Researcher: The target is a GNAT family acetyltransferase from Maricaulis: MAPTAIHLRKHIDPAEHYEPCWPQGVRPTRFDPHHHARAARALLNIAYTPGGGDVIAFQDWWPALTADPEYRPDLCFIALDAATGEPAGFAQCWSLGFVKDIAVTARWRGRGLGRALMLQVFATFQARGIYEIDLKVAADNPSGAARFYAGLGMVEPG

The starting design is a 72-residue minibinder: SRLREIKARLEALLESGDLSKEAPEEKVRLQSEVKEIARAGEYTVEEKKLVKAIIEILEEIFVKLMAEEAAQ

Backbone model:
């Protein structure tokens, strides 16, 4: 049975404040493609193994990503475990307002890191005048992702 | 193509002397349409160039709208 994707949208109020609250022990870090890209793909592959996204080799993913006209390295968001330096969470967005990938490691799930990443995404697009942020999530996603996005004010567009 | 039409219309908005009246609403509509086209499938090489150019024009329109608003 093929999974159905749910389309969700955040309507950004230009006057609203989106302040990430990063968990203790996590450092939000400027994405550096040369330093972070392989580790980001590895994080996504581990998180997506049960479902919810693509598992793809880095050598297939990276050239396709960087060739996309909507790719921006400053729309990739990475947070590192401060003790180990390993990635704790990652999000990659398309420049017209779409969250393509987002995941946190099992170590950091349930601690607010995913919410902090999404708030950073909202703040970044707000500053760029992009007020509709979209994503797709599998309807049968086992991680409860639909409830997570509903808590951020994301709704199916009408 | 529709992407060429959108690019031409956005260029006209960027070149107009008064961005404050109709440009914000038209920018939003055209941006949303490009976003839908971009999510619909694969790009040709020409379509990638058009989308990249459109994104740059949209950013420039936003900068001019912010500058015009600040001068009011």
């Amino acid at each position: 049975m093929a999974p159905t994707a749910i389309h969700l949208r955040k309507h950004i109020d230009p006057a609203e404040h989106y302040e990430p609250c990063w968990p203790q022990g996590v450092r939000p870090t400027r994405f550096d493609p040369h330093h972070h890209a392989r580790a980001a793909r590895a994080l996504l592959n581990i998180a997506y193994t049960p479902g919810g996204g693509d598992v793809i080799a880095f050598q297939d993913w990276w050239p396709a990503l960087t060739a996309d006209p909507e790719y921006r390295p400053d729309l990739c968001f990475i947070a590192l475990d401060a003790a180990t330096g390993e990635p704790a969470g990652f999000a990659q967005c398309w420049s017209l307002g779409f969250v393509k990938d987002i995941a946190v490691t099992a170590r950091w799930r349930g601690r607010g890191l995913g919410r902090a990443l999404m708030l950073q995404v909202f703040a970044t697009f707000q500053a760029r005048g992009i007020y509709e942020i979209d994503l797709k999530v599998a309807a049968d996603n086992p991680s409860g992702a639909a409830r997570f996005y509903a808590g951020l004010g994301m709704v199916e567009p009408g | 193509s529709r992407l060429r039409e959108i690019k031409a219309r956005l260029e006209a908005l960027l070149e107009s002397g008064d961005l404050s009246k109709e440009a914000p609403e038209e920018k939003v509509r055209l941006q949303s349409e490009v976003k839908e086209i971009a999510r619909a499938g694969e790009y040709t090489v020409e379509e990638k160039k058009l989308v990249k150019a459109i994104i740059e024009i949209l950013e420039e329109i936003f900068v001019k709208l912010m500058a015009e608003e600040a001068a009011q």

Where does it sit?

Modeller: Its second and third helices lie against target loops and adjoining strand and helix residues, around Pro69, Leu96 and Arg128 to Asp134. All structures and binding effects here are a model's plausible predictions, not measurements.

Researcher: In the binder, Val34 rests on target Leu96, Phe62 meets target Arg128 and Gly129, and Glu42 has no lasting contact. Would V34A/E42G/F62H disrupt binding?

Modeller: No, it enhances predicted binding and becomes the current lead. His62 keeps both neighbours and hydrogen-bonds to the target's Ala127 backbone. Ala34 only grazes Leu96, Gly42 stays clear, and binder Lys27, Val28 and Gln31 gain contacts. The new bond and a closer fit may both help.

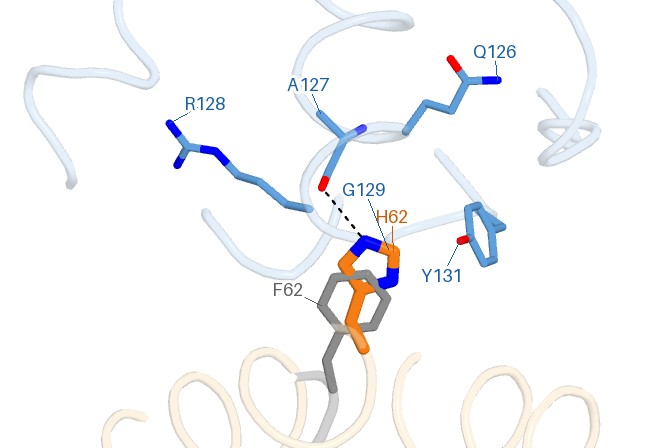
F62H near target Ala127, Arg128 and Gly129, with the old side chain gray, the new orange and the target blue. The close-ups each come from a single predicted structure, whose polar contacts are dashed; the text follows the consensus of the predictions, so the two can differ.

Researcher: Binder Lys21 is off the interface, and Gln31 lies against target Ile130. Compared with the current lead, does K21E/Q31R improve binding?

Modeller: No, predicted binding declines. Glu21 stays clear and Arg31 adds target Leu96, but binder Val28 and Ser32 lose target Glu132. Arginine may unsettle its neighbours.

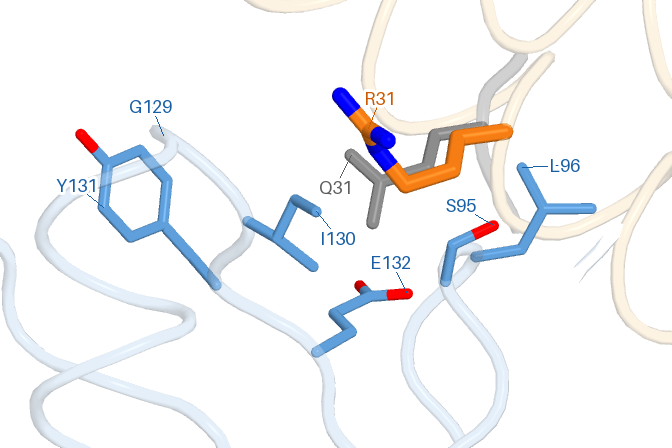
Q31R near target Leu96, Ile130 and Glu132.

Researcher: Binder Pro24 has no steady partner, while Tyr43 touches target Pro69 and hydrogen-bonds to Glu70. If built, would P24R/Y43L beat the current lead?

Modeller: Most likely, yes, by the prediction, so it becomes the current lead. Neither new residue holds onto the target, so the contacts don't explain the gain.

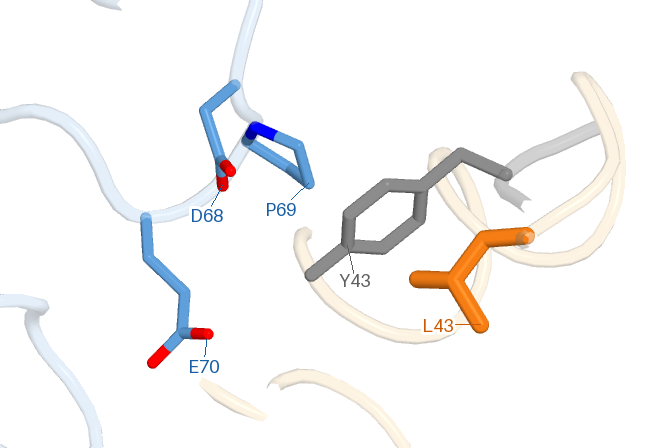
Y43L near target Asp68, Pro69 and Glu70.

Researcher: Binder Arg39 salt-bridges target Asp68 and Glu70 and leans on Trp94 and Phe98. Binder Ile55 meets target Glu70, Ser95 and Leu96. Tell me what R39F/I55V does to affinity.

Modeller: It lowers predicted affinity sharply. Phe39 keeps Phe98 and finds other neighbours but cannot form salt bridges, and Val55 loses Glu70. Loosening the hold on that acidic loop is probably costly, even though binder Lys48 picks up Asp68.

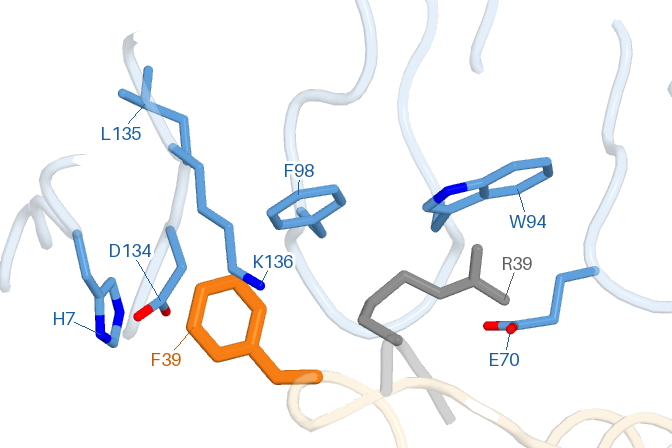
R39F near target Glu70, Trp94 and Phe98.

Researcher: Binder Arg24 is free, Val28 touches target Glu132, and Gln31 now bonds to the target's Leu96 backbone. If we make R24Y/V28L/Q31R, do we lose affinity?

Modeller: Yes, modelled affinity falls steeply. The binder shifts, its Arg31 pairs with target Asp68, and Tyr24 and Leu28 find no partner. Lost hydrogen bonds to target Gly129 and Glu132 may outweigh the new pairing.

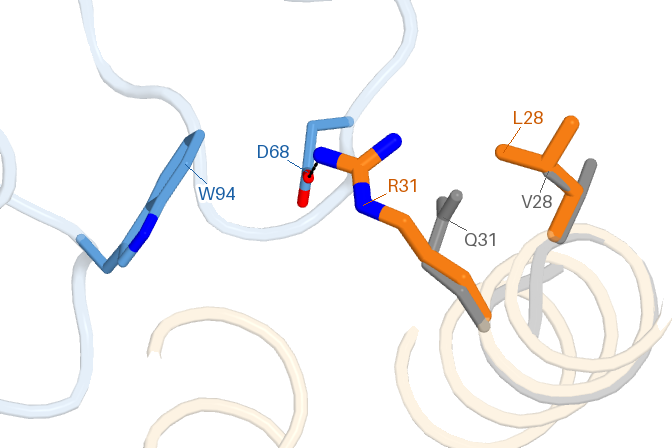
Q31R and V28L near target Asp68 and Trp94, with the old binder overlaid on the new pose.

Researcher: Binder Gln31 contacts target Leu96 and Ile130. Binder Lys35 salt-bridges target Asp134 and bonds to the Gly97 and Glu132 backbones. In which direction does Q31F/K35R push binding?

Modeller: Far downward, in the prediction. Arg35 adds a salt bridge to Glu132, but Phe31 packs without hydrogen bonding, and binder Lys27 and Val28 lose their contacts. The missing glutamine amide may matter.

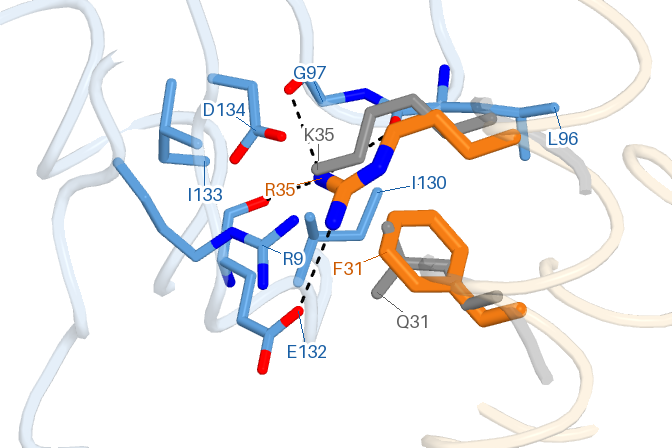
Q31F and K35R near target Leu96, Glu132 and Asp134.

Researcher: Binder Gln31 and Ser32 hydrogen-bond to target Leu96 and Glu132 respectively, and Lys48 rests on target Pro69. Would Q31R/S32K/K48A disrupt binding?

Modeller: Yes, predicted binding is severely disrupted. Arg31 and Ala48 keep the old contacts. Lys32 pairs with Glu132 but approaches target Arg9, and binder Lys27 and Val28 disengage. Charge repulsion may contribute.

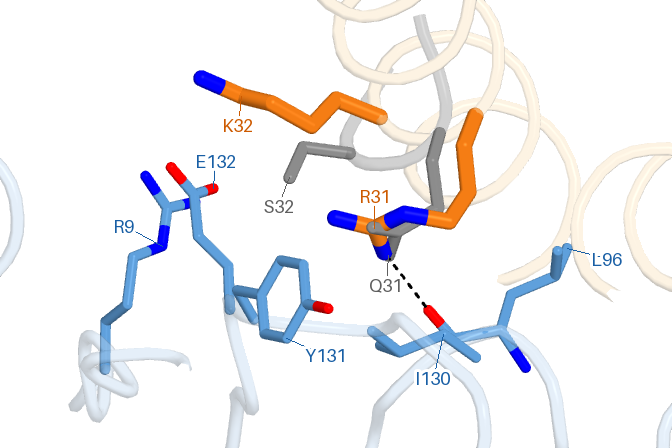
Q31R and S32K near target Arg9, Leu96 and Glu132.

Researcher: Binder Ala34 grazes target Leu96, and His62 bonds to target Ala127. Does reverting them with A34V/H62F improve on the current lead?

Modeller: No, computed binding declines. Both residues pack against the target, but the Ala127 bond disappears, as do bonds from binder Lys27 and Gln31 to the target backbone. This suggests that Ala34, His62 or both contribute to the earlier gain.

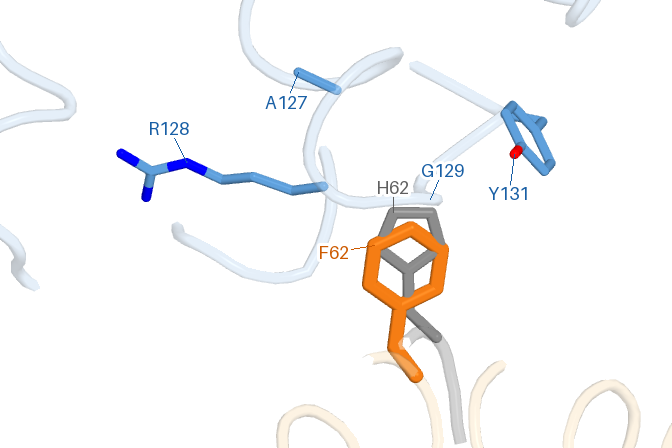
H62F near target Ala127, Arg128 and Gly129.

Researcher: Binder Arg39 pairs with target Asp68 and Glu70, Ile55 lies on target Leu96, and Glu59 pairs with target Arg72. Would R39K/I55M/E59D, once built, beat the current lead?

Modeller: Probably not; it is predicted to fall far short. The binder has no reliable placement, so new contacts are unknown. Every charge is preserved, which suggests that reach and shape matter.

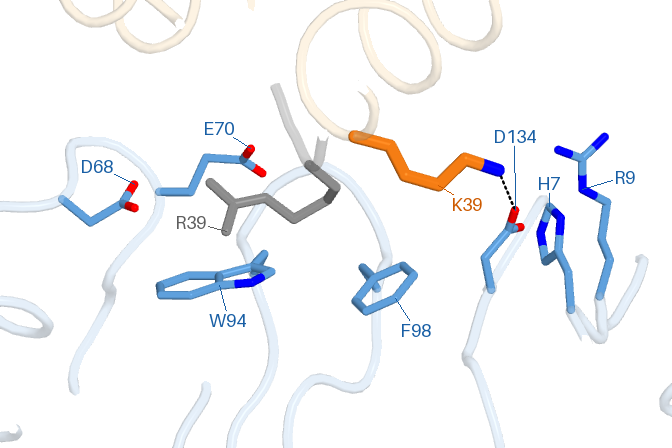
R39K near target Asp68, Glu70 and Trp94.

Researcher: Binder Lys27 and His62 bond to the target backbone at Gly129 and Ala127 respectively, while binder Arg39 holds the acidic loop. Tell me what K27T/R39F/H62E does to affinity.

Modeller: It greatly lowers expected affinity, and no trustworthy bound arrangement emerges. Changing three polar anchors together may be too much.

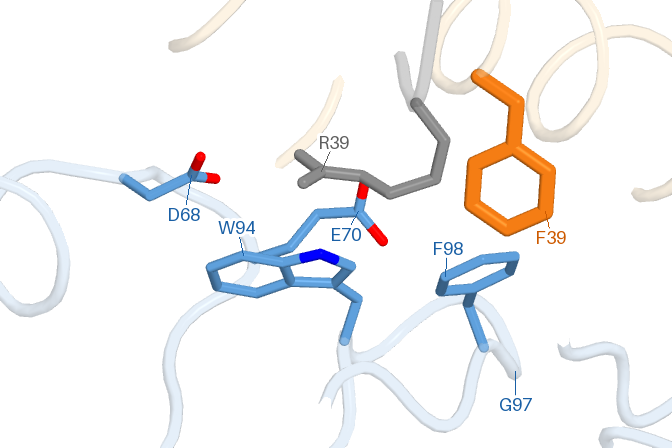
R39F near target Asp68, Glu70 and Phe98.

Researcher: Binder Ala34 and Ala38 just reach target Leu96 and Glu70 respectively, and binder Glu59 salt-bridges target Arg72. If we make A34G/A38V/E59Q, do we lose affinity?

Modeller: Yes, predicted affinity falls. Gly34 still skims Leu96 and Val38 settles against Glu70, but Gln59 gives up Arg72 for a glancing contact with target Arg128. The lost salt bridge and glycine's tendency to loosen helices are both plausible causes.

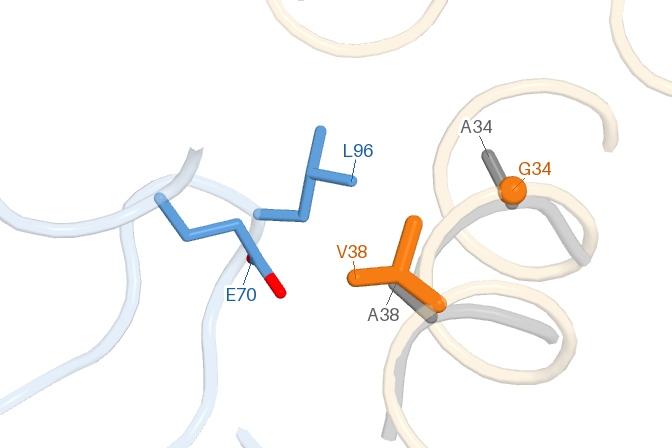
A38V and A34G near target Glu70 and Leu96.

Researcher: Binder Ser32 hydrogen-bonds to target Glu132, while binder Leu65 has no regular partner. In which direction does S32K/L65K push binding?

Modeller: Downward, as modelled. Lys32 salt-bridges Glu132 but sits near positively charged target Arg9, and Lys65 only brushes target Tyr131. Binder Val28 loses its contact and Gln31 its hydrogen bond, so a long side chain at 32 may disturb its neighbours.

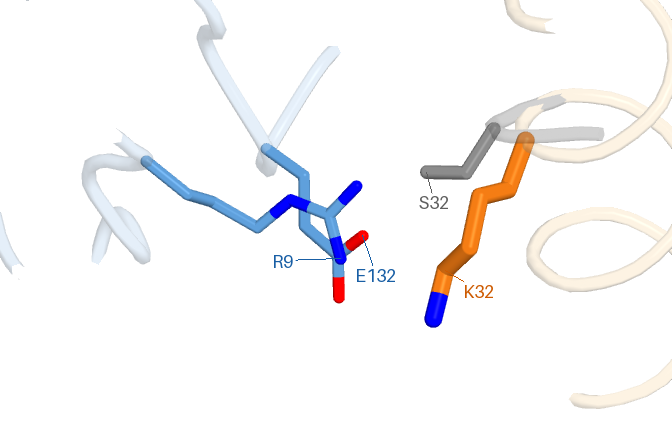
S32K near target Arg9 and Glu132.

Researcher: Binder Ala34 brushes target Leu96, Arg39 holds the acidic loop, and His62 bonds to target Ala127. Would A34K/R39Y/H62D disrupt binding?

Modeller: Yes, predicted binding is heavily disrupted, and the binder's position is uncertain. Tyrosine cannot supply arginine's charge, though the other replacements could share the blame.

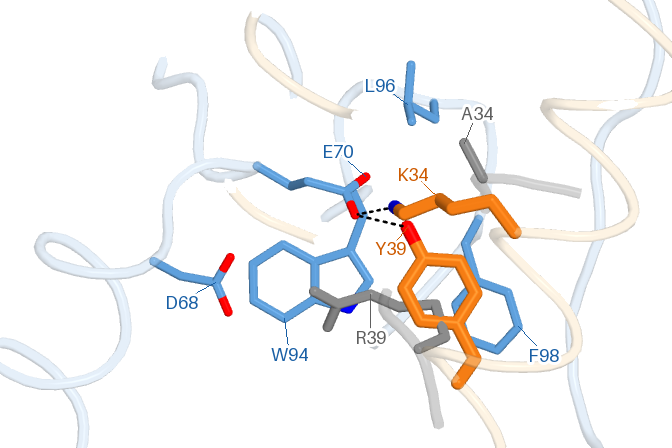
R39Y and A34K near target Asp68, Glu70 and Leu96.

Researcher: Binder Val51 rests on target Pro69, Leu58 grazes target Leu96, and His62 sits against target Ala127 to Gly129. Compared with the current lead, does V51I/L58V/H62W improve binding?

Modeller: No, modelled binding declines. Ile51 adds Leu96, Val58 just reaches target Ile130, and Trp62 keeps the Ala127 bond. However, binder Val28 and Gln31 lose their contacts. The altered bulk on the third helix may change how the second sits.

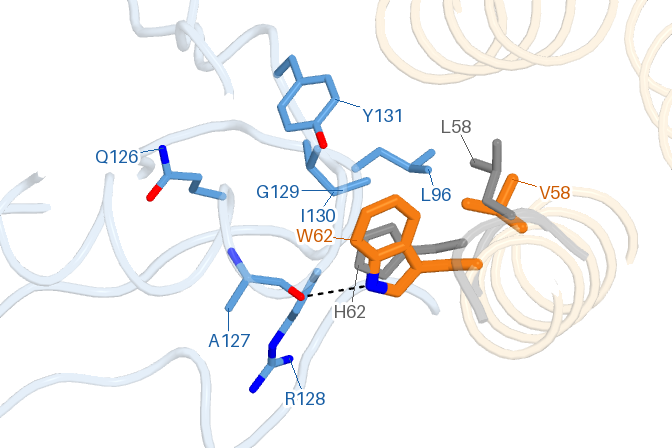
H62W and L58V near target Leu96, Ala127 and Ile130.

Researcher: Binder Val28 leans on target Glu132, and His62 bonds to the target's Ala127 backbone. Assuming the V28D/H62F variant were built, would it beat the current lead?

Modeller: Probably not; it is expected to fall short. Asp28 makes no lasting contact, perhaps because Glu132 repels another acid. Phe62 lies against target Ala127 to Gly129, but its ring cannot donate histidine's hydrogen bond. Either loss could matter.

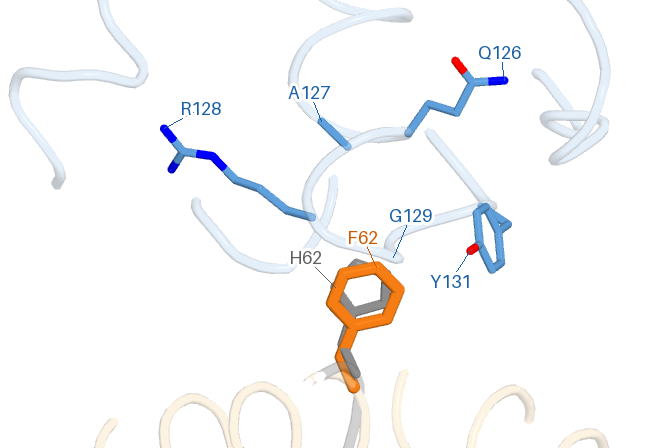
H62F near target Ala127, Arg128 and Gly129.

Researcher: Binder Lys48 touches target Pro69, Glu59 pairs with target Arg72, and His62 bonds to target Ala127. Tell me what K48D/E59W/H62Q does to affinity.

Modeller: It lowers computed affinity. Asp48 keeps Pro69, Trp59 rests on target Arg128, and Gln62 meets Arg128 and Gly129. Both the salt bridge and the backbone bond are gone, and packing apparently doesn't make up for them.

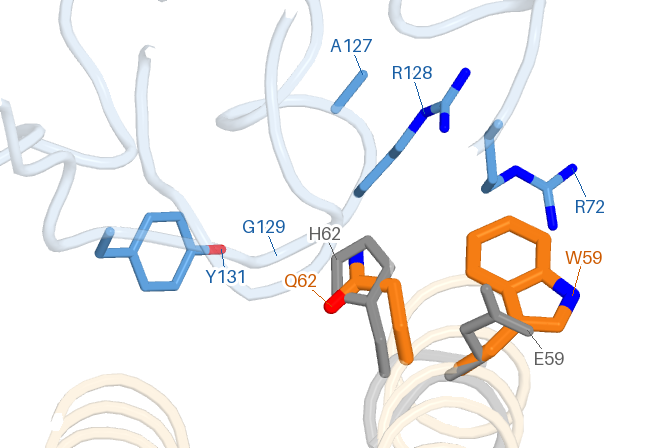
H62Q and E59W near target Arg72, Ala127 and Arg128.

Researcher: Binder Lys27 bonds to the target's Gly129 backbone, Ser32 bonds to target Glu132, and Ile61 has no steady contact. If we make K27F/S32K/I61G, do we lose affinity?

Modeller: Yes, predicted affinity falls a long way. Lys32 salt-bridges Glu132, but neither Phe27 nor Gly61 engages the target, and binder Val28 lets go. The missing Gly129 bond may hurt, and glycine could weaken the third helix.

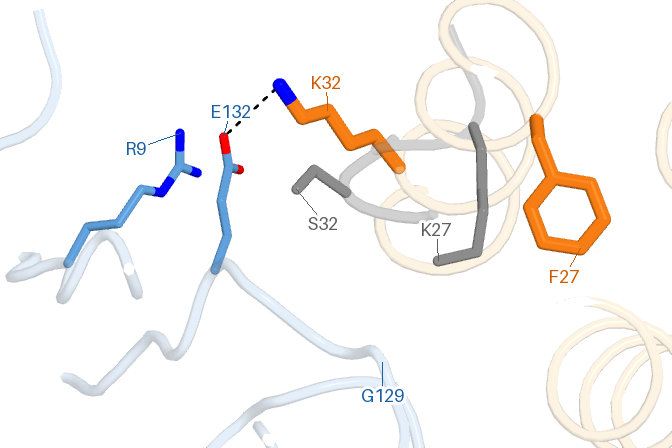
S32K and K27F near target Arg9, Gly129 and Glu132.

Researcher: Binder Lys35 pairs with target Asp134 and bonds to the Gly97 and Glu132 backbones, while binder Glu36 skims target Arg9. In which direction does K35R/E36M push binding?

Modeller: Nowhere much; predicted binding stays about level, and the current lead stands. Arg35 keeps Asp134, adds a Glu132 salt bridge and trades the Gly97 bond for one to target Leu96. Met36 only grazes Arg9 and Asp134. Either long, positive side chain seems to suit position 35, which points toward Q31F in the earlier Q31F/K35R loss.

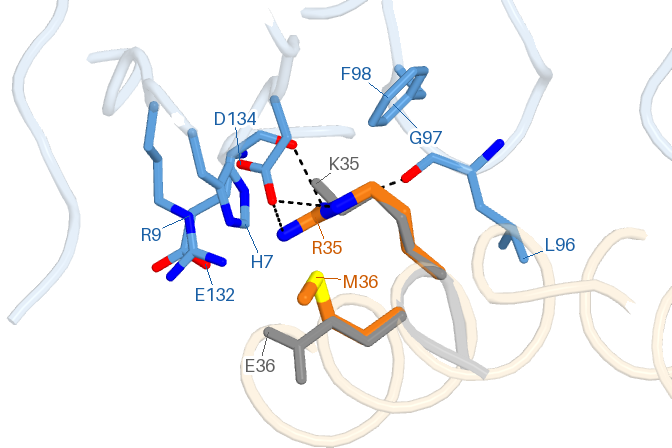
K35R and E36M near target Arg9, Glu132 and Asp134.

Researcher: Binder Ala34 lightly meets target Leu96, and Val51 rests on target Pro69. Would A34G/V51M disrupt binding?

Modeller: Yes, modelled binding is disrupted. Gly34 still skims Leu96 and Met51 adds target Glu70, but binder Lys27 and Gln31 lose their hydrogen bonds and Val28 its contact. A more flexible helix or the longer methionine may disturb the fit.

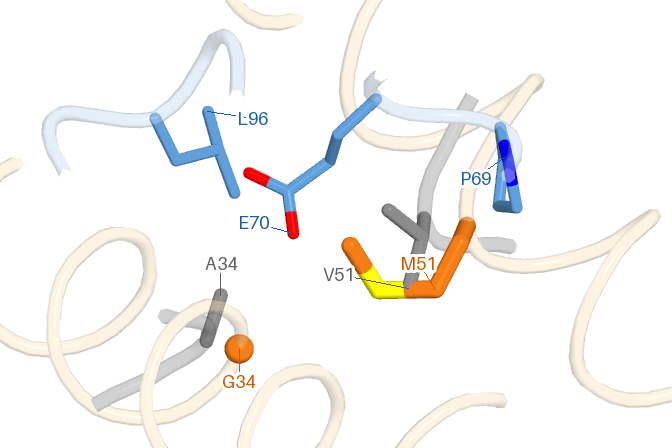
V51M and A34G near target Pro69, Glu70 and Leu96.

Researcher: Which design comes out best overall?

Modeller: The one carrying P24R/V34A/E42G/Y43L/F62H. It is predicted to bind far better than the start, and its interface is modelled with confidence. Its sequence is: SRLREIKARLEALLESGDLSKEAREEKVRLQSEAKEIARAGGLTVEEKKLVKAIIEILEEIHVKLMAEEAAQ

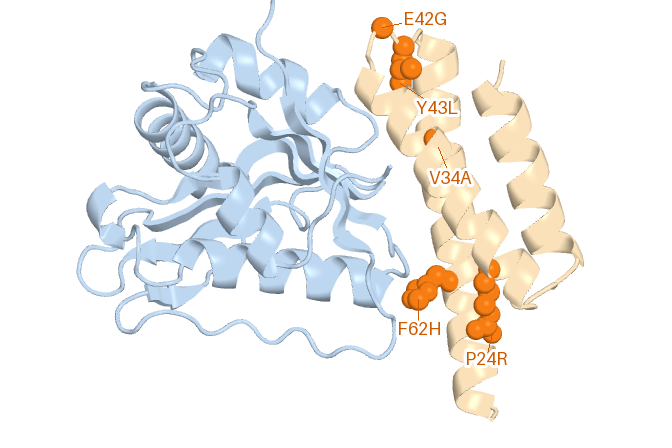
The final complex, with the target pale blue, the binder pale orange and side chains that differ from the start as orange spheres.

Researcher: What does this target want from a binder?

Modeller: The predictions favor polar side chains that reach its exposed backbone and charged residues, though the replacements come in groups, so individual roles are inferred. On the binder's second helix, that means lysine or arginine at 35 for target Asp134, and Arg39 for target Asp68 and Glu70. Binder Lys27, Gln31 and Ser32 supply hydrogen bonds to target Gly129, Leu96 and Glu132 respectively, alongside compact Val28 and Ala34.

On the third helix, they favor Lys48 and Val51 against target Pro69, hydrophobic Ile55 against target Leu96, Glu59 paired with target Arg72, and His62 bonded to the target's Ala127 backbone.

They disfavor variants with aromatic residues at 39, arginine or phenylalanine at 31, lysine at 32, acids at 62, or glycine within the helices. Extra packing or a new salt bridge tends not to improve predicted binding when the contacts from binder Lys27 to Ser32 are disturbed in exchange.